The most distinctive residue of the site was a lysine in one of the target's loops, which the starting antibody held between a tyrosine, an aspartate and a serine. The target was a carboxypeptidase regulatory-like domain-containing protein from Oxalobacteraceae, possibly a single domain of it, and the binder was an antibody Fv. Every structure and every effect on binding here was a computational judgment, drawn from a predicted interface rather than an experiment.

Target sequence: MQIPVAGAAPSEVTSGQATYISGGVGSDEAAEMKSMASRYALEVVSVVKTEPREEYTADFRILIRDKTGKTVVDAVSEGPFFLANLPDGSYQVEAIQNDLRKLQRVLIKKGTHQRLVFVWPR

Starting Fv: VH: EVQLVQSGAEVKEPGSSVKVSCKASGGSFSDHNYSWVRQAPGQGLEWMGVIYPSDGSANYAQKFQGRVTITADESTTTVYMELSSLRSDDTALYYCARGEGLFDDDGNILFALDPWGQGTLVTVSS VL: AIRMTQSPSSLSASVGDRVTITCRASQSIFDQLNWYQQKPGKAPKVLIYGASNLQSGVPSRFSGSGSGTDFTLTISRLQPEDFATYYCQQSLGPPWSFGGGTKVEIK

Folding the sequences together gives this model.
Amino acid sequence: MQIPVAGAAPSEVTSGQATYISGGVGSDEAAEMKSMASRYALEVVSVVKTEPREEYTADFRILIRDKTGKTVVDAVSEGPFFLANLPDGSYQVEAIQNDLRKLQRVLIKKGTHQRLVFVWPR
Amino acid sequence: EVQLVQSGAEVKEPGSSVKVSCKASGGSFSDHNYSWVRQAPGQGLEWMGVIYPSDGSANYAQKFQGRVTITADESTTTVYMELSSLRSDDTALYYCARGEGLFDDDGNILFALDPWGQGTLVTVSS
Amino acid sequence: AIRMTQSPSSLSASVGDRVTITCRASQSIFDQLNWYQQKPGKAPKVLIYGASNLQSGVPSRFSGSGSGTDFTLTISRLQPEDFATYYCQQSLGPPWSFGGGTKVEIK
């Protein structure tokens, strides 16, 4: 290995057939995650409702279940952006923050990009 | 249509093990999950665990962790449940059930246990 | 594990009555709640999936409602064939769990 850089960008994780990366804490990292989003089938964004508009929030747990009901992703997001590649199919995406739980459903198809936004109360 | 056919009733001694089979026919075996659920005489339904034939992984209720093993054989489309160290309170009717995707009016997929096997009575002599 | 509290544990009712059975989850399960009917000597069968969706072939007198933690199964006009035990089940993800059941008996 020729070298990881101290303070480097978030590393991609592989879990079975899923791969994912999370981050986006701070304006520079958020811009980087946004620029990478199109390379992933699924983009999950976490925000809190504030005045005058929603703000990014981090440290949510994400659970993704496949068509058989199996949990294929169980991770704590390291920032407001969670990007994942998954095999084609229907998925349930559960997000958990501060003991609140939210659920969305998504269809993943090769060549498409899906964006989910989880909005948390203040 | 999809059917789940279980092995026949068993009478077992305390401390022994039982292995119940559940043959699935008429479906895409590896595209589903399979649960084992038991029901003691006069009692409610008790979920024991699930198997995912696609990769052979399983998940068990804490009560049975260490005593139950659930496996799947893709070549025979058969799921097995083995319960060890049997006690008299393990006397029950043991069901297998398939995790089936069902559609709501909006086309979203939802999961339910459908169909169920006929049940296998396991009696542990006291 | 998500605990499911079902009430009542039993009830007596007459043909034609409206019957209501409730189920409470220890945490939000969204709409991921199923209702099963079990007649004596038979395997359970699904009546309602995803809180409110009626399974094919189930009479329209059965209905389900609720989301989050509180759910209700209603039989609008009880029929003789409806005397059975009813179970709720959370289907969000393993470990899965059932309510304790409600036995509906003829008065």

Numbering runs sequentially along each chain. That lysine was target K70, in the loop from D66 to T71, which mostly faced the heavy chain. The light chain reached target R65, Q92 and the stretch from R101 to R105. Each variant was compared with the reference, the best design up to that point.

## Round 1: light-chain F30I

Light-chain F30, in CDR-L1, lay against target E94, R101, K102 and L103. Replacing it with isoleucine was predicted to leave binding about the same, and the starting design remained the reference. I30 kept R101 and K102, while light-chain Q32 lost its hydrogen bond to target Q92. A smaller hydrophobic side chain apparently sufficed.

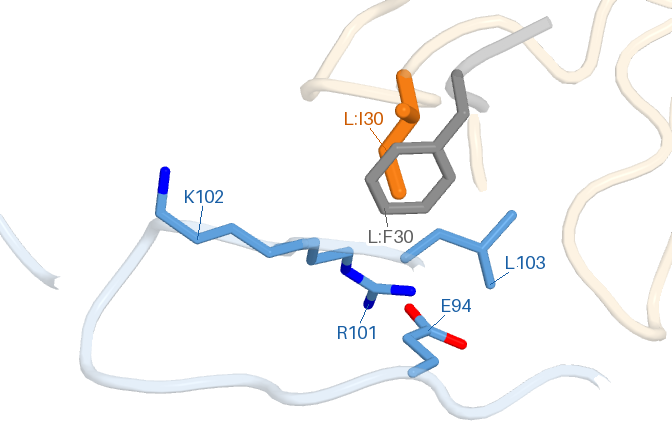
Light-chain F30I beside target E94, R101, K102 and L103, with the old side chain gray, the new one orange and target residues blue. Only one of the repeated predictions is pictured each time, with dashes for its possible hydrogen bonds; the description keeps to bonds found in a majority of the models.

## Round 2: heavy-chain S57W/I109K

S57, in CDR-H2, hydrogen-bonded to target K70, and I109, in CDR-H3, grazed target S90, Q92 and R105. The pair was predicted to weaken binding sharply. No reliable pose emerged, so the cause was uncertain: tryptophan may have crowded K70, or the new lysine may have been repelled by this basic surface.

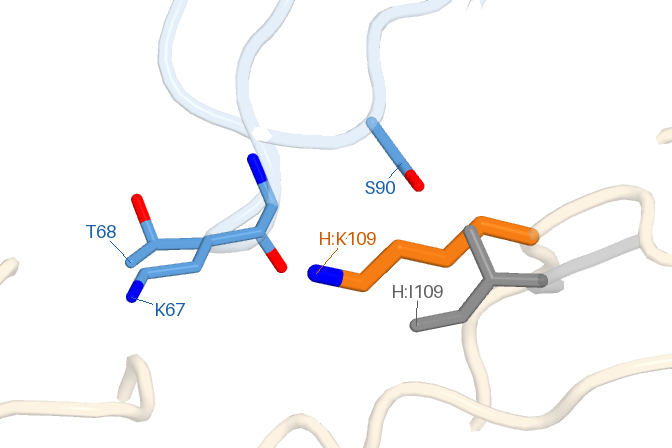
Heavy-chain I109K, overlaid on the reference pose, with target K67, T68 and S90.

## Round 3: heavy-chain D55R/I109F

D55, in CDR-H2, formed a salt bridge with target K70, while I109 only skimmed the target's strands. A large weakening of binding was predicted, and the variant could not be placed with confidence. Turning an attraction to K70 into a repulsion was the likelier cause, though F109 was not tested alone.

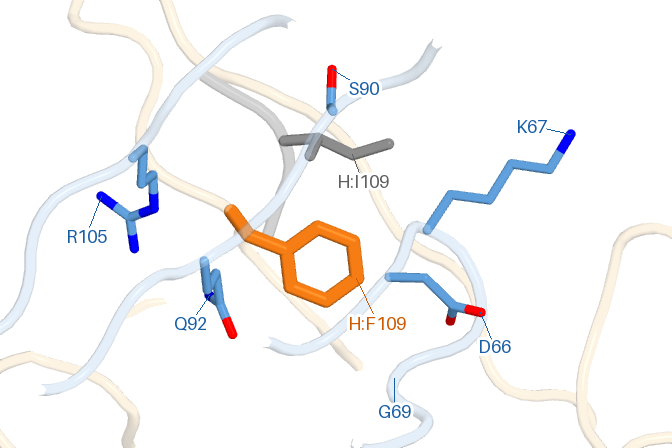
Heavy-chain I109F, overlaid on the reference pose, with target D66, K67, G69, S90, Q92 and R105.

## Round 4: heavy-chain Y52L and light-chain F30Y/L92E

Heavy-chain Y52 rested on target T68, G69 and K70. Light-chain F30 covered the patch around target R101, and light-chain L92 met target R65 through packing and a backbone hydrogen bond. Together the replacements were predicted to weaken binding severely. With no dependable pose and several contact areas altered at once, none could be singled out.

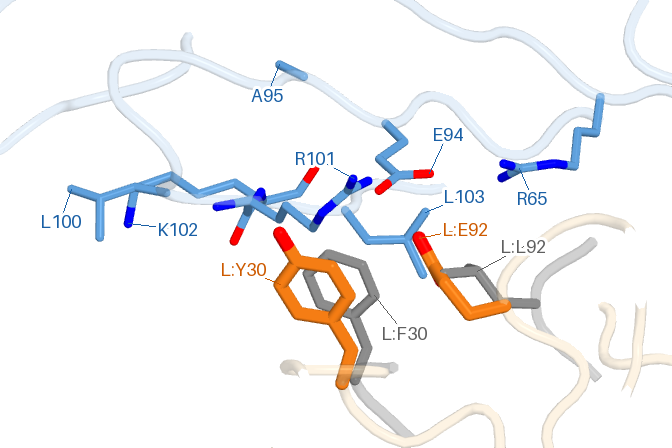
Light-chain F30Y/L92E, overlaid on the reference pose, with target R65, E94 and L100 to L103 among the residues drawn.

## Round 5: heavy-chain D105E and light-chain P95V

Neither heavy-chain D105, in CDR-H3, nor light-chain P95, in CDR-L3, held a lasting contact with the target. The pair was predicted to strengthen binding and became the reference.

The new side chains made no stable contact either, but the pose shifted. Heavy-chain G107 gained a backbone hydrogen bond to target R105, and heavy-chain N108 settled against target L103. Light-chain F30 traded target E94 and K102 for I96, and heavy-chain Y52 left target G69. The effect was probably indirect, perhaps through loop shape once the proline was gone.

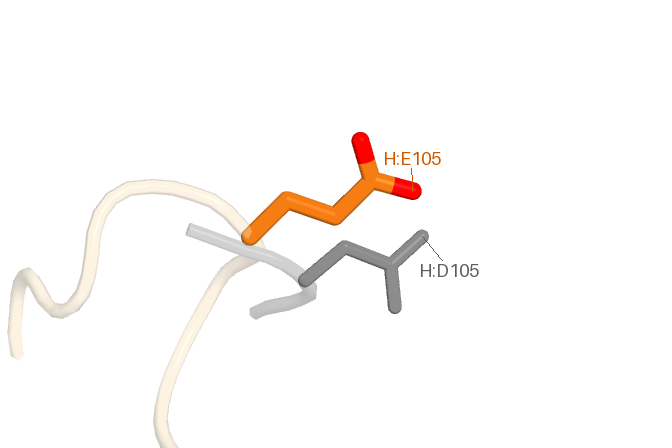
Heavy-chain D105E, with the old binder laid onto the new pose and no target residue near enough to draw.

## Round 6: heavy-chain D31Y/Y52F/D55I

D31, in CDR-H1, paired with target K67, while Y52 and D55 held target K70. This combination was predicted to weaken binding greatly and gave no trustworthy pose. Removing the acidic partners of both lysines seemed a more plausible reason than losing the tyrosine hydroxyl.

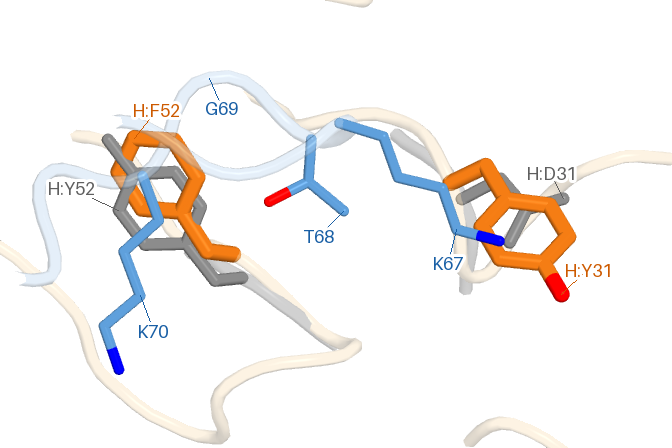
Heavy-chain D31Y/Y52F, overlaid on the reference pose, with target K67, T68, G69 and K70.

## Round 7: heavy-chain F103L/I109W and light-chain P94D

Heavy-chain F103 brushed target R105, heavy-chain I109 now made a backbone hydrogen bond to target Q92, and light-chain P94 had no persistent partner. The prediction was that these replacements strengthened binding, and all were carried forward.

W109 kept the backbone bond and spread across target D66, K67, S90, Y91, Q92 and R105. Light-chain D94 hydrogen-bonded to target T71, including its backbone, while heavy-chain L103 stayed peripheral. Elsewhere, light-chain Q32 came to rest on target R101, and light-chain L92 lost its bond to R65. The broad indole and the new polar anchor were both plausible contributors, but neither was isolated.

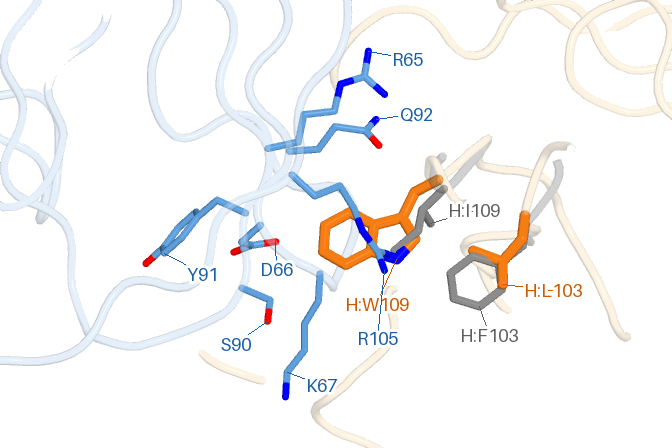
Heavy-chain I109W/F103L with target R65, D66, K67, S90, Y91, Q92 and R105.

## Round 8: heavy-chain S54T

S54, in CDR-H2, made only glancing contact with target T68. Threonine was predicted to make little difference to binding and was not kept. Its contact was just as faint, suggesting that the extra methyl group found nothing useful to cover.

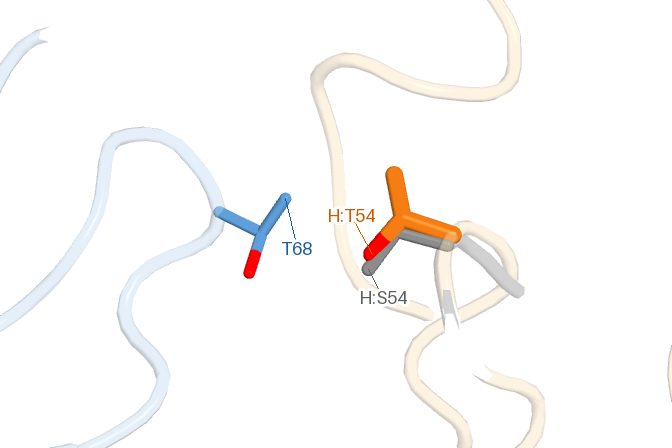
Heavy-chain S54T beside target T68.

## Round 9: heavy-chain S30D

S30, in CDR-H1, also sat at the fringe of target T68. Predicted binding hardly moved with aspartate, so the reference stood. D30 formed no salt bridge, and an acid without a partner evidently added little, even on a basic site.

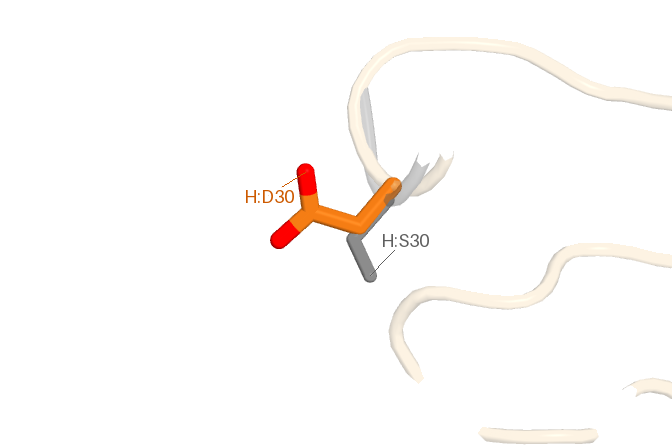
Heavy-chain S30D, with no target residue close enough to draw.

## Round 10: heavy-chain S57M

This replacement removed the hydroxyl that hydrogen-bonded to target K70. Binding was predicted to stay essentially level, and serine was retained. M57 scarcely reached the lysine, so that bond looked dispensable, presumably because heavy-chain Y52 and D55 remained.

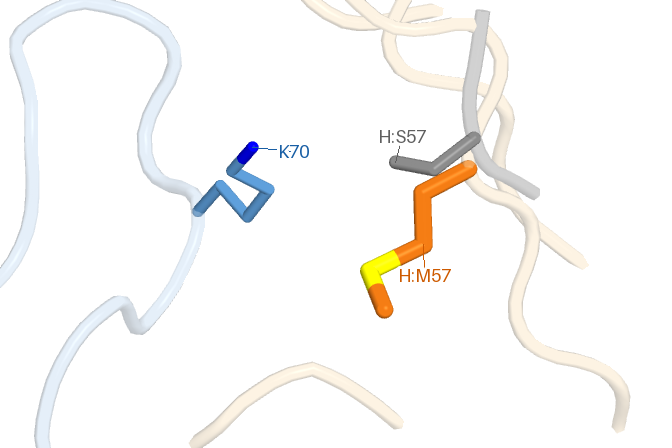
Heavy-chain S57M beside target K70.

## Round 11: light-chain Q32S

Q32, in CDR-L1, leaned against target R101. Serine was predicted to strengthen binding, and this variant became the reference. S32 hydrogen-bonded to R101, and heavy-chain F111 gained contact with target R65. As the only replacement, it could take the credit; the short side chain probably made room for the arginine while offering it an oxygen.

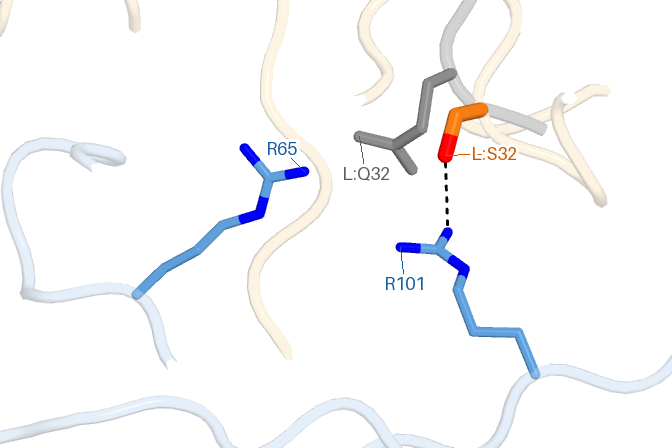
Light-chain Q32S with target R65 and R101.

## Round 12: heavy-chain S54L/L110G

S54 lay at the edge of target T68, and L110, in CDR-H3, lightly touched target R101 and L103. The pair was predicted to weaken binding markedly.

L54 packed against T68, whereas G110 had no stable contact. Heavy-chain G107 lost its bond to target R105, N108 left target L103, and W109 exchanged target D66 for L103. A new backbone bond from light-chain S91 to target R65 did not compensate. Glycine may have loosened CDR-H3, although L54 could not be excluded.

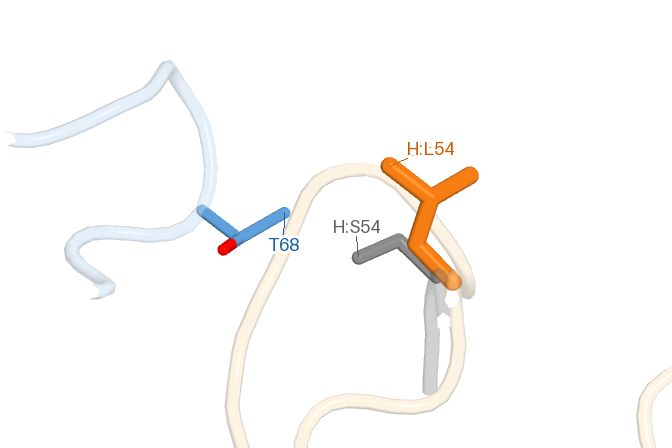
Heavy-chain S54L beside target T68.

## Round 13: light-chain G93D

G93, in CDR-L3, hydrogen-bonded through its backbone to target R65. Aspartate was predicted to have no appreciable effect on binding and was set aside. D93 only grazed the arginine, and heavy-chain F111 lost contact with it. Light-chain L92 regained its backbone bond to R65, which may have balanced the loss.

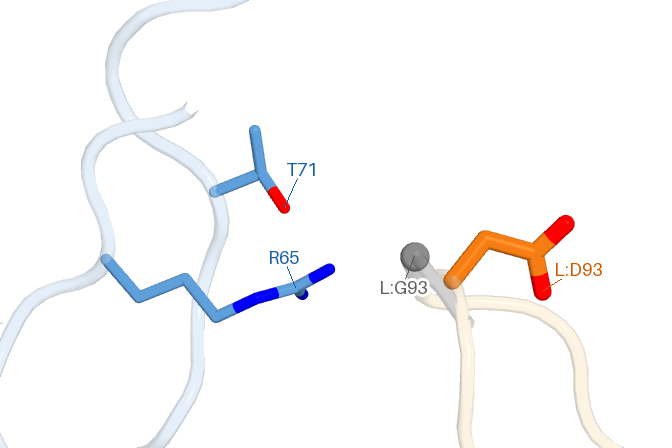
Light-chain G93D with target R65 and T71.

## Round 14: heavy-chain Y52V/D55P/N108Y

Y52 and D55 held target K70, and N108 lay on target L103. Here binding was predicted to weaken drastically, with no credible pose to inspect. Stripping K70 of its aromatic and acidic partners was a likely cause, but proline could also have distorted CDR-H2, and Y108 added bulk.

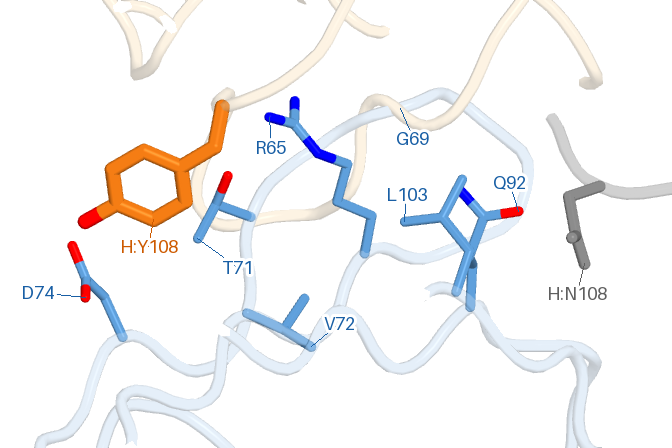
Heavy-chain N108Y, overlaid on the reference pose, with target R65, G69, T71, V72, D74, Q92 and L103.

## Round 15: heavy-chain S54G/L110I

S54 and L110 made only marginal contacts, with target T68 and with target R101 and L103 respectively. Predicted binding was about unchanged, and the reference stayed. Neither new residue engaged the target consistently, and heavy-chain F111 slipped off target R65. Set beside round 12, this suggested that position 110 needed hydrophobic bulk to support the loop, or that position 54 had to stay small.

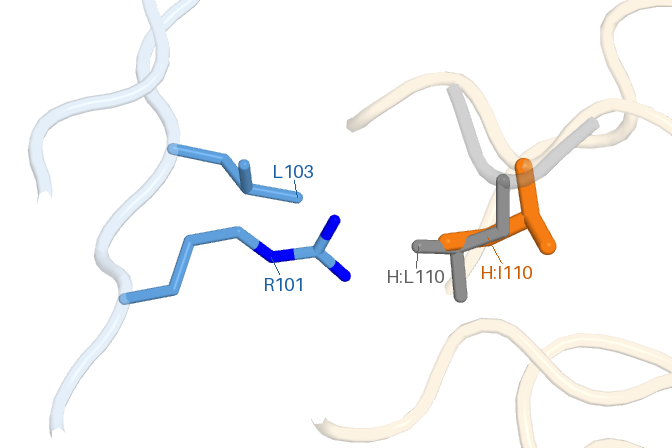
Heavy-chain L110I with target R101 and L103.

## Round 16: heavy-chain N108E/W109I and light-chain S32L

Heavy-chain N108 touched target L103, heavy-chain W109 spanned target D66, K67 and S90 to Q92, and light-chain S32 hydrogen-bonded to target R101. The set was predicted to weaken binding.

E108 gained a salt bridge with R101, but L32 merely packed against that arginine. I109 kept the backbone bond to Q92, with its packing confined to Q92 and R105. Losing the indole's coverage and the serine's bond probably outweighed the new charge pair.

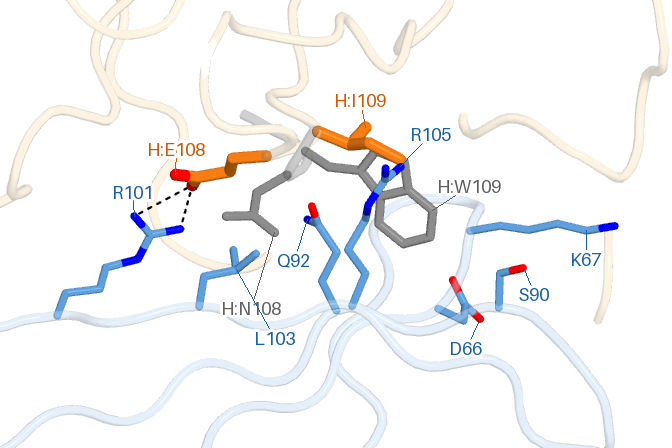
Heavy-chain W109I/N108E with target D66, K67, S90, Q92, R101, L103 and R105.

## Round 17: heavy-chain L110I and light-chain G93M/D94E

Heavy-chain L110 brushed target R101 and L103, light-chain G93 bonded to target R65, and light-chain D94 to target T71. The replacements were predicted to leave binding much as it was and were not adopted. E94 preserved the T71 bonds and lay against K70 and T71, M93 exchanged the R65 bond for contact with target L63, and I110 stayed marginal. Gains and losses apparently cancelled.

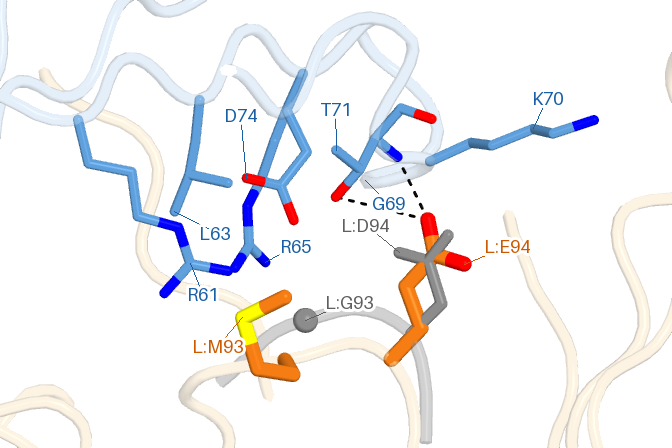
Light-chain D94E/G93M with target R61, L63, R65, G69, K70, T71 and D74.

## The best design and what the target wanted

The best design was the reference from round 11, carrying heavy-chain F103L/D105E/I109W and light-chain Q32S/P94D/P95V. It had a confidently modelled interface and was predicted to bind far more strongly than the start.

Final Fv: VH: EVQLVQSGAEVKEPGSSVKVSCKASGGSFSDHNYSWVRQAPGQGLEWMGVIYPSDGSANYAQKFQGRVTITADESTTTVYMELSSLRSDDTALYYCARGEGLLDEDGNWLFALDPWGQGTLVTVSS VL: AIRMTQSPSSLSASVGDRVTITCRASQSIFDSLNWYQQKPGKAPKVLIYGASNLQSGVPSRFSGSGSGTDFTLTISRLQPEDFATYYCQQSLGDVWSFGGGTKVEIK

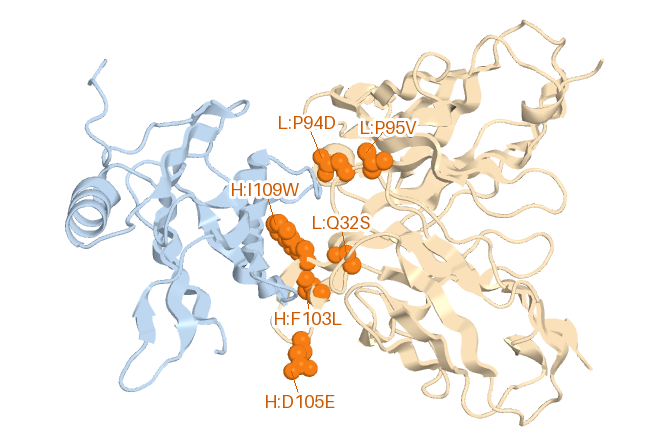
The final complex, with the target pale blue, the binder pale orange and side chains that differ from the start as orange spheres.

The predictions favored acids placed directly against the target's basic residues: heavy-chain D31 at K67, heavy-chain D55 at K70 and light-chain D31, which ended up paired with R101. Around the target loop, they favored keeping heavy-chain N33 bonded to the T68 backbone and the aromatic heavy-chain Y52 and F111, with either acid at light-chain 94 to engage T71.

Across the strands, they favored a broad aromatic side chain at heavy-chain 109, with CDR-H3 backbone bonds to target Q92 and R105. Target R101 was best served by a small hydroxyl at light-chain 32, beside a hydrophobic residue at light-chain 30.

Replacements at heavy-chain 30 and 57 and light-chain 93 brought no predicted gain. The combinations to avoid were those that removed heavy-chain Y52 or D55, paired heavy-chain W57 with K109, or paired heavy-chain L54 with G110, though no single replacement in them was tested alone.